Editing an antibody Fv against a Eubacteriales recombinase family protein

The target, a recombinase family protein from Eubacteriales or possibly one domain of it: MEGQKREWIYCAIDAPEDSGNTLKDQRQQLMDYAEQMGFEIAGSASDTGRQPFWERSGFCEFIESAKNGRTDILLLASLHCIGHTAMQLAQFQAMAGSLGIEVYSPMTGAMQFCQ

The starting antibody Fv: VH: EVQLVESGGGLVQPGGSLRLSCAASGFTFSDYYMHWVRQAPGKGLEWVGAINVDSGKTNYADSVKGRFTISADTSKNTAYLQMNSLRAEDTAVYYCARTKGRGIGLGLGYWGQGTLVTVSS VL: DIQMTQSPSSLSASVGDRVTITCRASQVIIFLLAWYQQKPGKAPKLLIYAADILESGVPSRFSGSGSGTDFTLTISSLQPEDFATYYCQQSLIFPLTFGQGTKVEIK

Backbone model:
């Protein structure tokens, strides 16, 4: 029955507020990419600020979908949406690998993590 | 219904070898990690190792690395634990377990009943 | 490797008591923690995964909480069938590691 990859769109900026509509622009770019790739959209969320990714409310929405087996792909503009330190990115990569989540960006395509 | 049945346990001398089997049914075997977890008498749980059945990639606890080998035979829906150079501290009930989801992150949702391995002179 | 430390190692409680067991990881494991129940002579049984999601068929008196490094299993009203040993386990990275266990005893 289910042959199409289900994806979650995640947008984020470091600023505490999105005064320049950057999140909206990210979302539209990612929606267009998902359509081109033929992904089924499972959900979307966005965050502002510099909290660790696991404390952000929007990222936690994605996590809840992934925990319940409803998400195969996380689509984001770049890994900067997740974090800015090697430690944060390593933690994210370990989490994605542990959950079997593929990570995509329009600029790089699929990013492969350990299983 | 997911079922896991271990077999192959028994008494073995130190330095000896033994192969455990975990026969799996009720799911697509190649979709999941298969794990071995052991419990020495009166002690807690110790993770031994795992195999990603699809890729064949294995991971081991340091305590068994180099002595134990995990493999899987998809034609028989069976995982194996080959135990070599056995020591007294390897005496335990050995469980096989399958992850809740396709990755490892959601814990070990399904367990066999265990098979006892006793390493004794 | 990530060390998992449970507290307490054992406790005595009466039917109807609220029981709280804690688990601490030596490194951040985000939410990738599972809780298991084990009765003597039986295989472990998954109770909670991803820190706070109840496995199917597990009574609602069990709950999990926490993120990062500090996690809690709570039994809101202890029942006779809940006397068992409980283990936490991190599921973020190999090698997977268990806490040492918490034995919940009557009285």
């Amino acid at each position: 029955m289910e042959g199409q990859k289900r994806e979650w769109i995640y947008c984020a900026i470091d600023a505490p507020e999105d005064s320049g509509n950057t999140l909206k622009d990210q979302r539209q770019q990612l929606m267009d990419y998902a359509e081109q790739m033929g992904f089924e959209i499972a959900g979307s969320a966005s965050d502002t600020g510099r909290q660790p990714f696991w404390e952000r409310s929007g990222f936690c929405e994605f996590i809840e979908s992934a925990k319940n087996g409803r998400t195969d792909i996380l689509l984001l503009a770049s890994l900067h949406c997740i974090g800015h330190t090697a430690m944060q990115l390593a933690q994210f990569q370990a989490m994605a690998g542990s959950l079997g989540i593929e990570v995509y960006s329009p600029m790089t395509g699929a990013m492969q993590f350990c299983q | 219904e997911v079922q896991l049945v271990e077999s192959g346990g028994g008494l073995v001398q130190p330095g000896g070898s033994l192969r455990l089997s975990c026969a799996a049914s009720g799911f697509t075997f190649s979709d999941y990690y298969m794990h071995w977890v052991r419990q020495a008498p009166g002690k807690g749980l110790e993770w031994v190792g795992a195999i990603n059945v699809d890729s064949g990639k294995t991971n081991y606890a340091d305590s068994v690395k180099g002595r134990f080998t995990i493999s899987a035979d998809t034609s028989k829906n069976t995982a194996y634990l080959q135990m070599n150079s056995l020591r007294a501290e390897d005496t335990a009930v050995y469980y096989c377990a399958r992850t809740k989801g396709r990755g490892i992150g959601l814990g070990l949702g399904y367990w066999g009943q265990g098979t006892l391995v006793t390493v004794s002179s | 490797d990530i060390q998992m430390t449970q507290s307490p190692s054992s406790l005595s409680a009466s039917v109807g008591d609220r029981v709280t067991i804690t688990c601490r990881a030596s490194q951040v494991i985000i939410f990738l923690l599972a809780w298991y129940q084990q009765k003597p002579g039986k295989a472990p049984k998954l109770l909670i995964y991803a820190a706070d999601i109840l496995e199917s068929g597990v009574p609602s008196r069990f709950s999990g909480s926490g993120s990062g490094t500090d996690f809690t299993l709570t039994i809101s009203s202890l029942q006779p069938e809940d006397f068992a040993t409980y283990y936490c386990q991190q599921s973020l990275i190999f090698p997977l590691t268990f806490g040492q266990g918490t034995k919940v005893e009557i009285k």

The site is mostly helical. Target F53, W54, I63, A94, M95 and L99 offer a hydrophobic surface, with the charged E64 and K67 alongside, S98 near the end of a helix, and G100 and Q115 in loops. In the starting design, the light-chain loops cover the hydrophobic surface and K67, the heavy-chain CDR-H3 backbone hydrogen-bonds to S98, and heavy-chain Y33, N52 and S55 reach Q115.

Numbering is sequential along each chain and follows no antibody convention. Binder residues are labelled heavy-chain or light-chain, and unlabelled residues belong to the target. Each step applies script-chosen edits to the best design so far, called the reference. All structures and binding effects here are computed predictions, and none is an experimental measurement.

Step 1. Heavy-chain G105Y likely makes the antibody a looser binder than the reference. The glycine, in CDR-H3, uses its backbone to hydrogen-bond with both the backbone and the side chain of S98. The tyrosine variant cannot be placed reliably, but such a close approach probably leaves little room for a ring. The glycine stays.

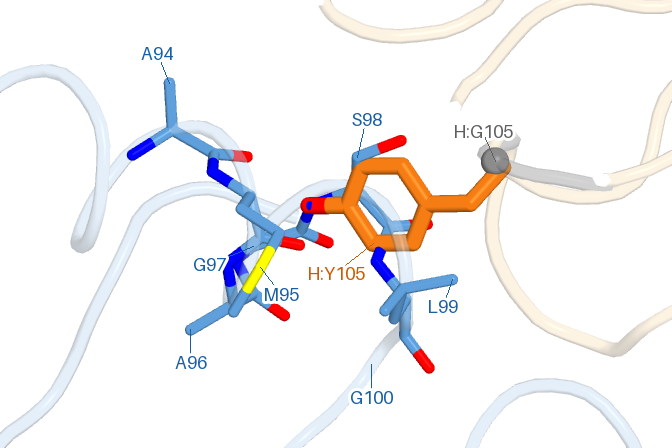
Heavy-chain G105Y laid onto the reference pose near target G97, S98 and L99, with the old side chain gray, the new one orange and target residues blue. These views use one predicted model apiece and draw its polar contacts as dashes; the description keeps to bonds found in a majority of the models.

Step 2. Under light-chain L92G, the interface is predicted to become weaker. This CDR-L3 leucine lies against A94 and M95, and glycine has no side chain to put in its place. The variant's pose is uncertain, so lost hydrophobic contact is only the likely explanation. The leucine is retained.

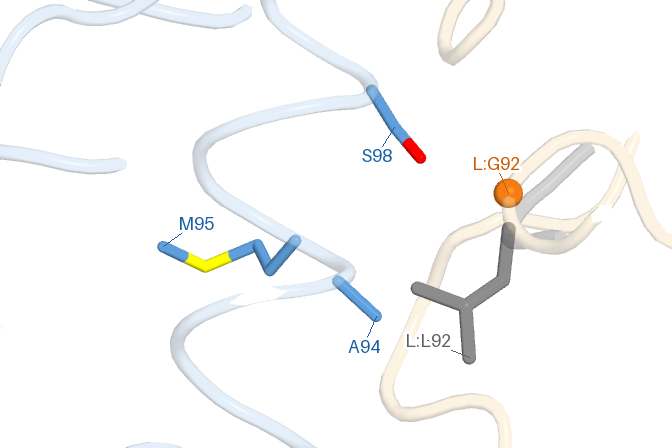
Light-chain L92G beside target A94, M95 and S98.

Step 3. Against the target, the heavy-chain G105F variant is expected to perform worse than the reference. It finds no dependable pose in which to check the backbone bonds to S98. Since phenylalanine fares as tyrosine does, the hydroxyl is unlikely to be the trouble, which points to added bulk or the loss of glycine's flexibility. The edit is dropped.

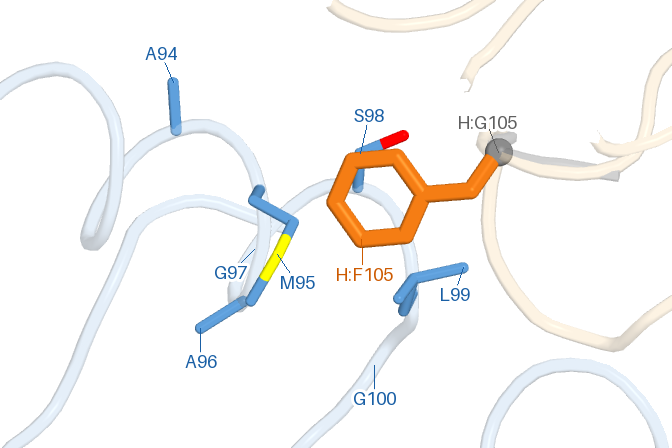
Heavy-chain G105F superimposed on the reference pose, with target A94 through G100.

Step 4. Heavy-chain N52Q with light-chain D52F/L92M likely gives a looser binder. In the reference, the asparagine hydrogen-bonds to Q115, the aspartate forms a salt bridge with K67 while sitting near the like-charged E64, and the leucine covers A94 and M95. Phenylalanine would remove the repulsion but also the salt bridge. With simultaneous edits and no trustworthy pose, the cost cannot be assigned, and the set is discarded.

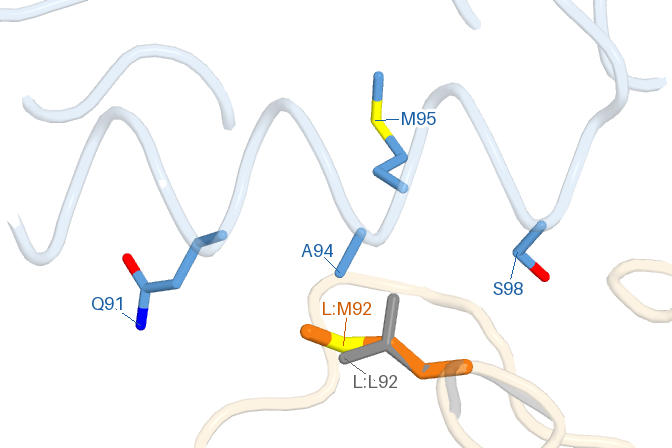
Light-chain L92M laid onto the reference pose near target Q91, A94, M95 and S98.

Step 5. Under heavy-chain N52D/L106R and light-chain L92K, the modelled interface becomes weaker. Charges replace the asparagine at Q115, a CDR-H3 leucine that grazes K67 and L99, and the leucine on A94 and M95. Arginine near K67 and lysine on a nonpolar patch are both plausible liabilities, but the new geometry is unresolved and neither is isolated. The reference stands.

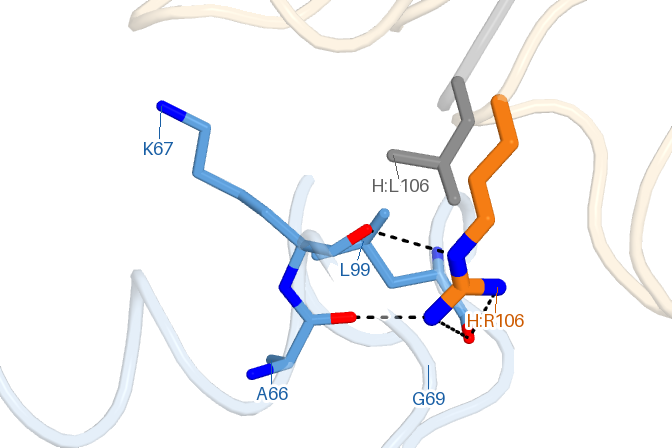
Heavy-chain L106R with target A66, K67 and L99.

Step 6. The light-chain I53M variant is predicted to perform better than the reference. Both side chains rest against K67 from CDR-L2, so the contacts do not explain the gain. Perhaps the flexible, unbranched methionine fits the lysine's aliphatic stem more comfortably. The edit is carried forward into the new reference.

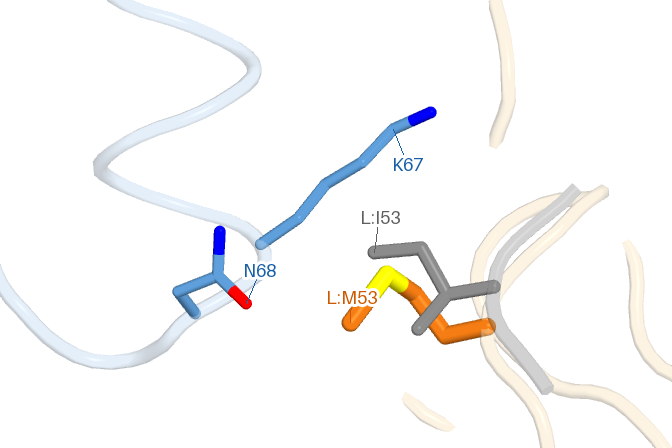
Light-chain I53M next to target K67 and N68.

Step 7. Light-chain F31D likely makes a much looser binder. In the current reference, this CDR-L1 ring sits against I63, K67 and L99. Aspartate might in principle pair with the lysine, but no reliable pose emerges. Trading the ring for a charge beside hydrophobic residues is presumably too costly, and the phenylalanine stays.

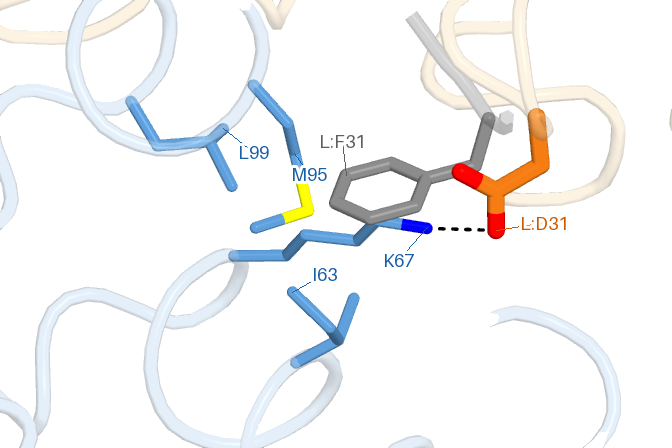
Light-chain F31D among target I63, K67, M95 and L99.

Step 8. Under heavy-chain G105Q and light-chain D52W/I93W, the interface is expected to become far weaker. Larger residues replace the glycine bonded to S98, the aspartate paired with K67 and an isoleucine touching A94. The variant has no settled placement. Steps 1 and 3 make the glycine edit a suspect, though either tryptophan could contribute, and none of the edits is kept.

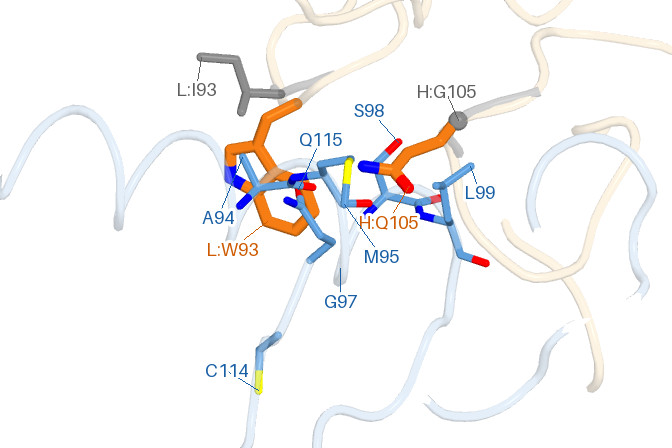
Heavy-chain G105Q and light-chain I93W overlaid on the reference pose, with target A94, S98, L99 and Q115.

Step 9. The light-chain F31S variant is computed to perform worse than the reference. Serine only brushes K67 and gives up the ring's contacts with I63 and L99. A new hydrogen bond from the light-chain L92 backbone to S98 does not make up the difference. Together with step 7, this suggests that the position needs hydrophobic bulk, and the reference is unchanged.

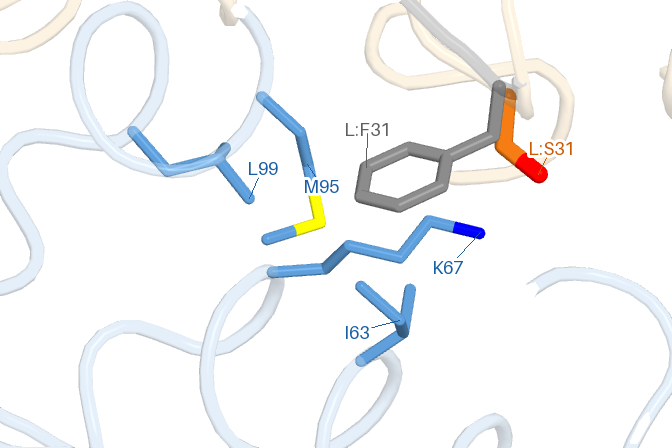
Light-chain F31S facing target I63, K67, M95 and L99.

Step 10. Heavy-chain Y33H with light-chain Y49F/L92T likely loosens binding greatly. In this reference, heavy-chain Y33 makes only glancing contact with Q115, as does the framework residue light-chain Y49 with K67. The leucine on A94 and M95 is the most substantial contact altered, so the smaller, polar threonine may matter, but the pose is uncertain and the effects cannot be separated. The set is dropped.

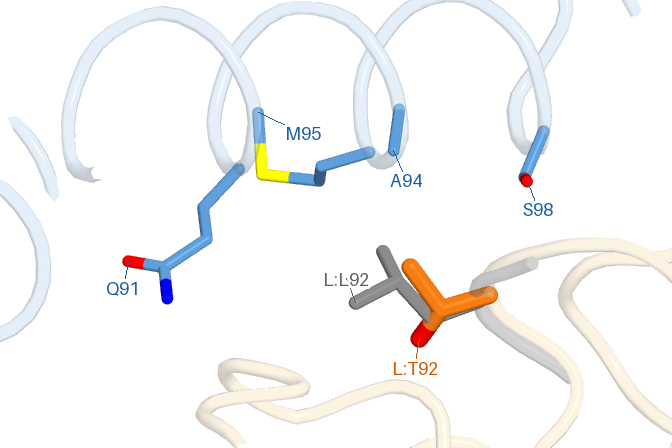
Light-chain L92T near target Q91, A94, M95 and S98.

Step 11. Under heavy-chain G103R, the predicted interface becomes much stronger. Where this CDR-H3 glycine hardly reaches S98, arginine lies along L99 and G100 and hydrogen-bonds to the backbone of G97. A helix end typically exposes carbonyl oxygens, which should suit a long, positively charged side chain that also covers new surface. This variant becomes the reference.

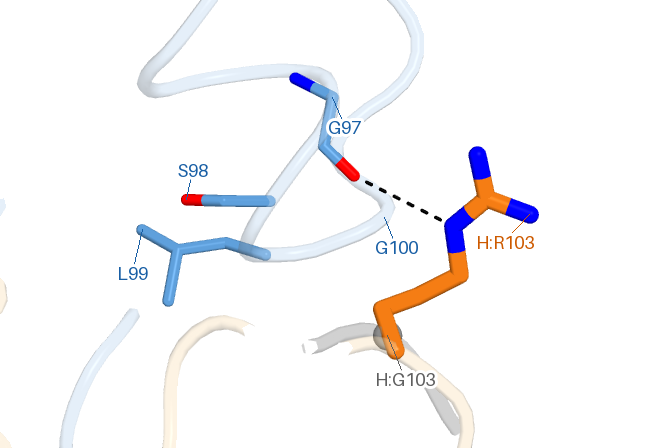
Heavy-chain G103R with target G97, S98, L99 and G100.

Step 12. The heavy-chain G105S variant is predicted to perform far worse than the reference. Serine touches S98 and L99 and hydrogen-bonds to the S98 backbone, but the glycine's backbone-to-backbone pairing is no longer seen, and heavy-chain R103 loses its bond to G97. Even a small side chain seems to disturb how the loop sits. The glycine is kept.

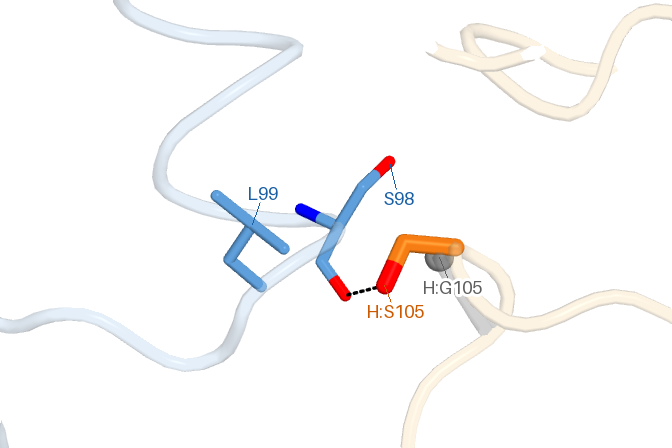
Heavy-chain G105S beside target S98 and L99.

Step 13. Light-chain L92I likely makes the binder neither tighter nor looser. Isoleucine covers A94 and M95 as leucine does, consistent with a patch that accepts either isomer. The bond from heavy-chain R103 to G97 disappears here too, so its loss alone probably does not explain step 12. The reference keeps leucine.

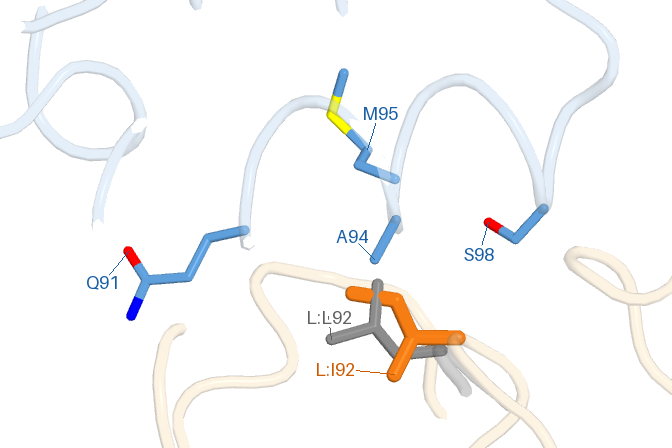
Light-chain L92I alongside target Q91, A94, M95 and S98.

Step 14. Under heavy-chain R103I, the interface is expected to weaken. Isoleucine keeps contact with L99 but loses G100 and the bond to G97. Backbone hydrogen bonds appear elsewhere, from heavy-chain G105 and light-chain S91 to S98 and from light-chain F94 to Q115, without compensating. Arginine's reach or charge seems to matter, and it stays.

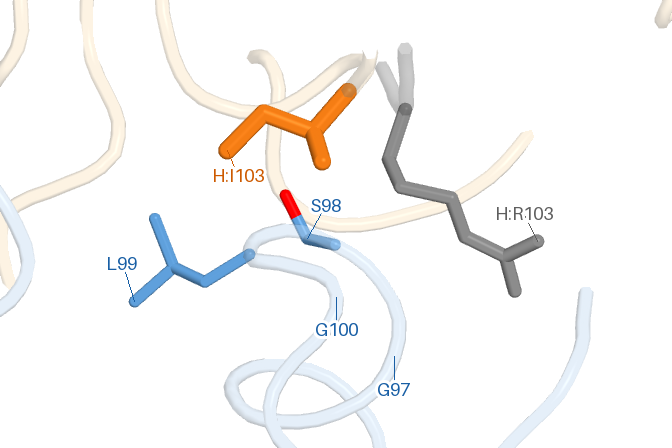
Heavy-chain R103I near target G97, S98, L99 and G100.

Step 15. The variant with heavy-chain S55D/L106W and light-chain A50I is predicted to outperform the reference. The leucine touches L99, whereas tryptophan spans K67 and L99 and hydrogen-bonds to the L99 backbone. Light-chain I50 gives up alanine's backbone bond to K67 but lies against both K67 and L99. Heavy-chain position 55 has no persistent target contact before or after. Nearby, light-chain I30 gains Q91, and light-chain F31 trades K67 and L99 for W54. Fuller coverage around L99 is a plausible cause, although no edit can be credited alone. All three are carried forward.

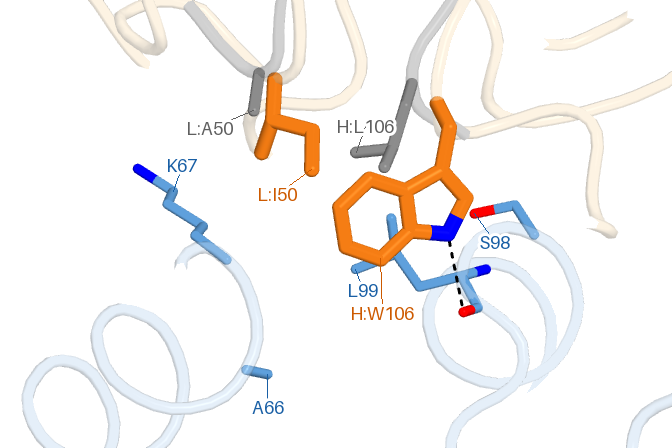
Heavy-chain L106W and light-chain A50I with target A66, K67, S98 and L99.

Step 16. Heavy-chain W106G with light-chain F31Y/L92N likely makes a far looser binder. The edits remove the indole from K67 and L99, add a hydroxyl to the ring against W54, I63 and M95, and put an amide at A94 and M95. Each could erode hydrophobic contact, but the variant cannot be positioned with confidence and their shares are unknown. The reference stands.

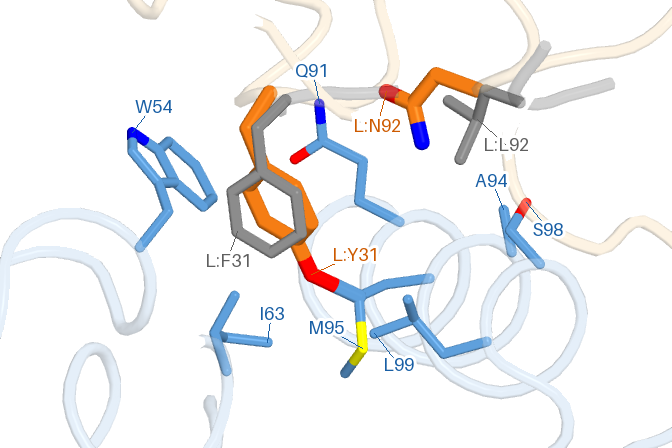
Light-chain F31Y/L92N with target W54, I63, A94, M95 and L99.

The best design overall is the one from step 15, which is predicted to bind far better than the start and has a confidently modelled interface. It carries heavy-chain S55D/G103R/L106W and light-chain A50I/I53M.

Its sequence: VH: EVQLVESGGGLVQPGGSLRLSCAASGFTFSDYYMHWVRQAPGKGLEWVGAINVDDGKTNYADSVKGRFTISADTSKNTAYLQMNSLRAEDTAVYYCARTKGRRIGWGLGYWGQGTLVTVSS VL: DIQMTQSPSSLSASVGDRVTITCRASQVIIFLLAWYQQKPGKAPKLLIYIADMLESGVPSRFSGSGSGTDFTLTISSLQPEDFATYYCQQSLIFPLTFGQGTKVEIK

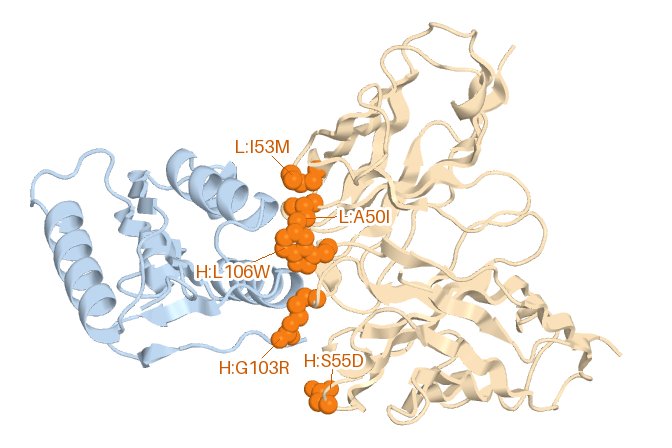
The whole final complex, with the target pale blue, the binder pale orange and side chains that differ from the start as orange spheres.

For this target, the predictions favor broad hydrophobic cover from the light-chain loops. Light-chain V28, I30, F31 and L32 together cover F53, W54, I63, M95 and L99. Phenylalanine is preferred to small polar or acidic residues at light-chain position 31, and leucine or isoleucine suits light-chain position 92 over A94 and M95. Around K67, the favored arrangement has light-chain M53 and I50 against the lysine and light-chain D52 in a salt bridge, though only the methionine is tested alone.

In CDR-H3, the predictions favor arginine at heavy-chain position 103, lying along S98, L99 and G100 even though its G97 bond is absent from the final model. They also favor glycine at heavy-chain position 105 for backbone pairing with S98 and, on the evidence of combined edits, tryptophan at heavy-chain position 106 over K67 and L99. They argue against giving that glycine a side chain, and against stripping hydrophobic bulk from the residues that cover the target's helices.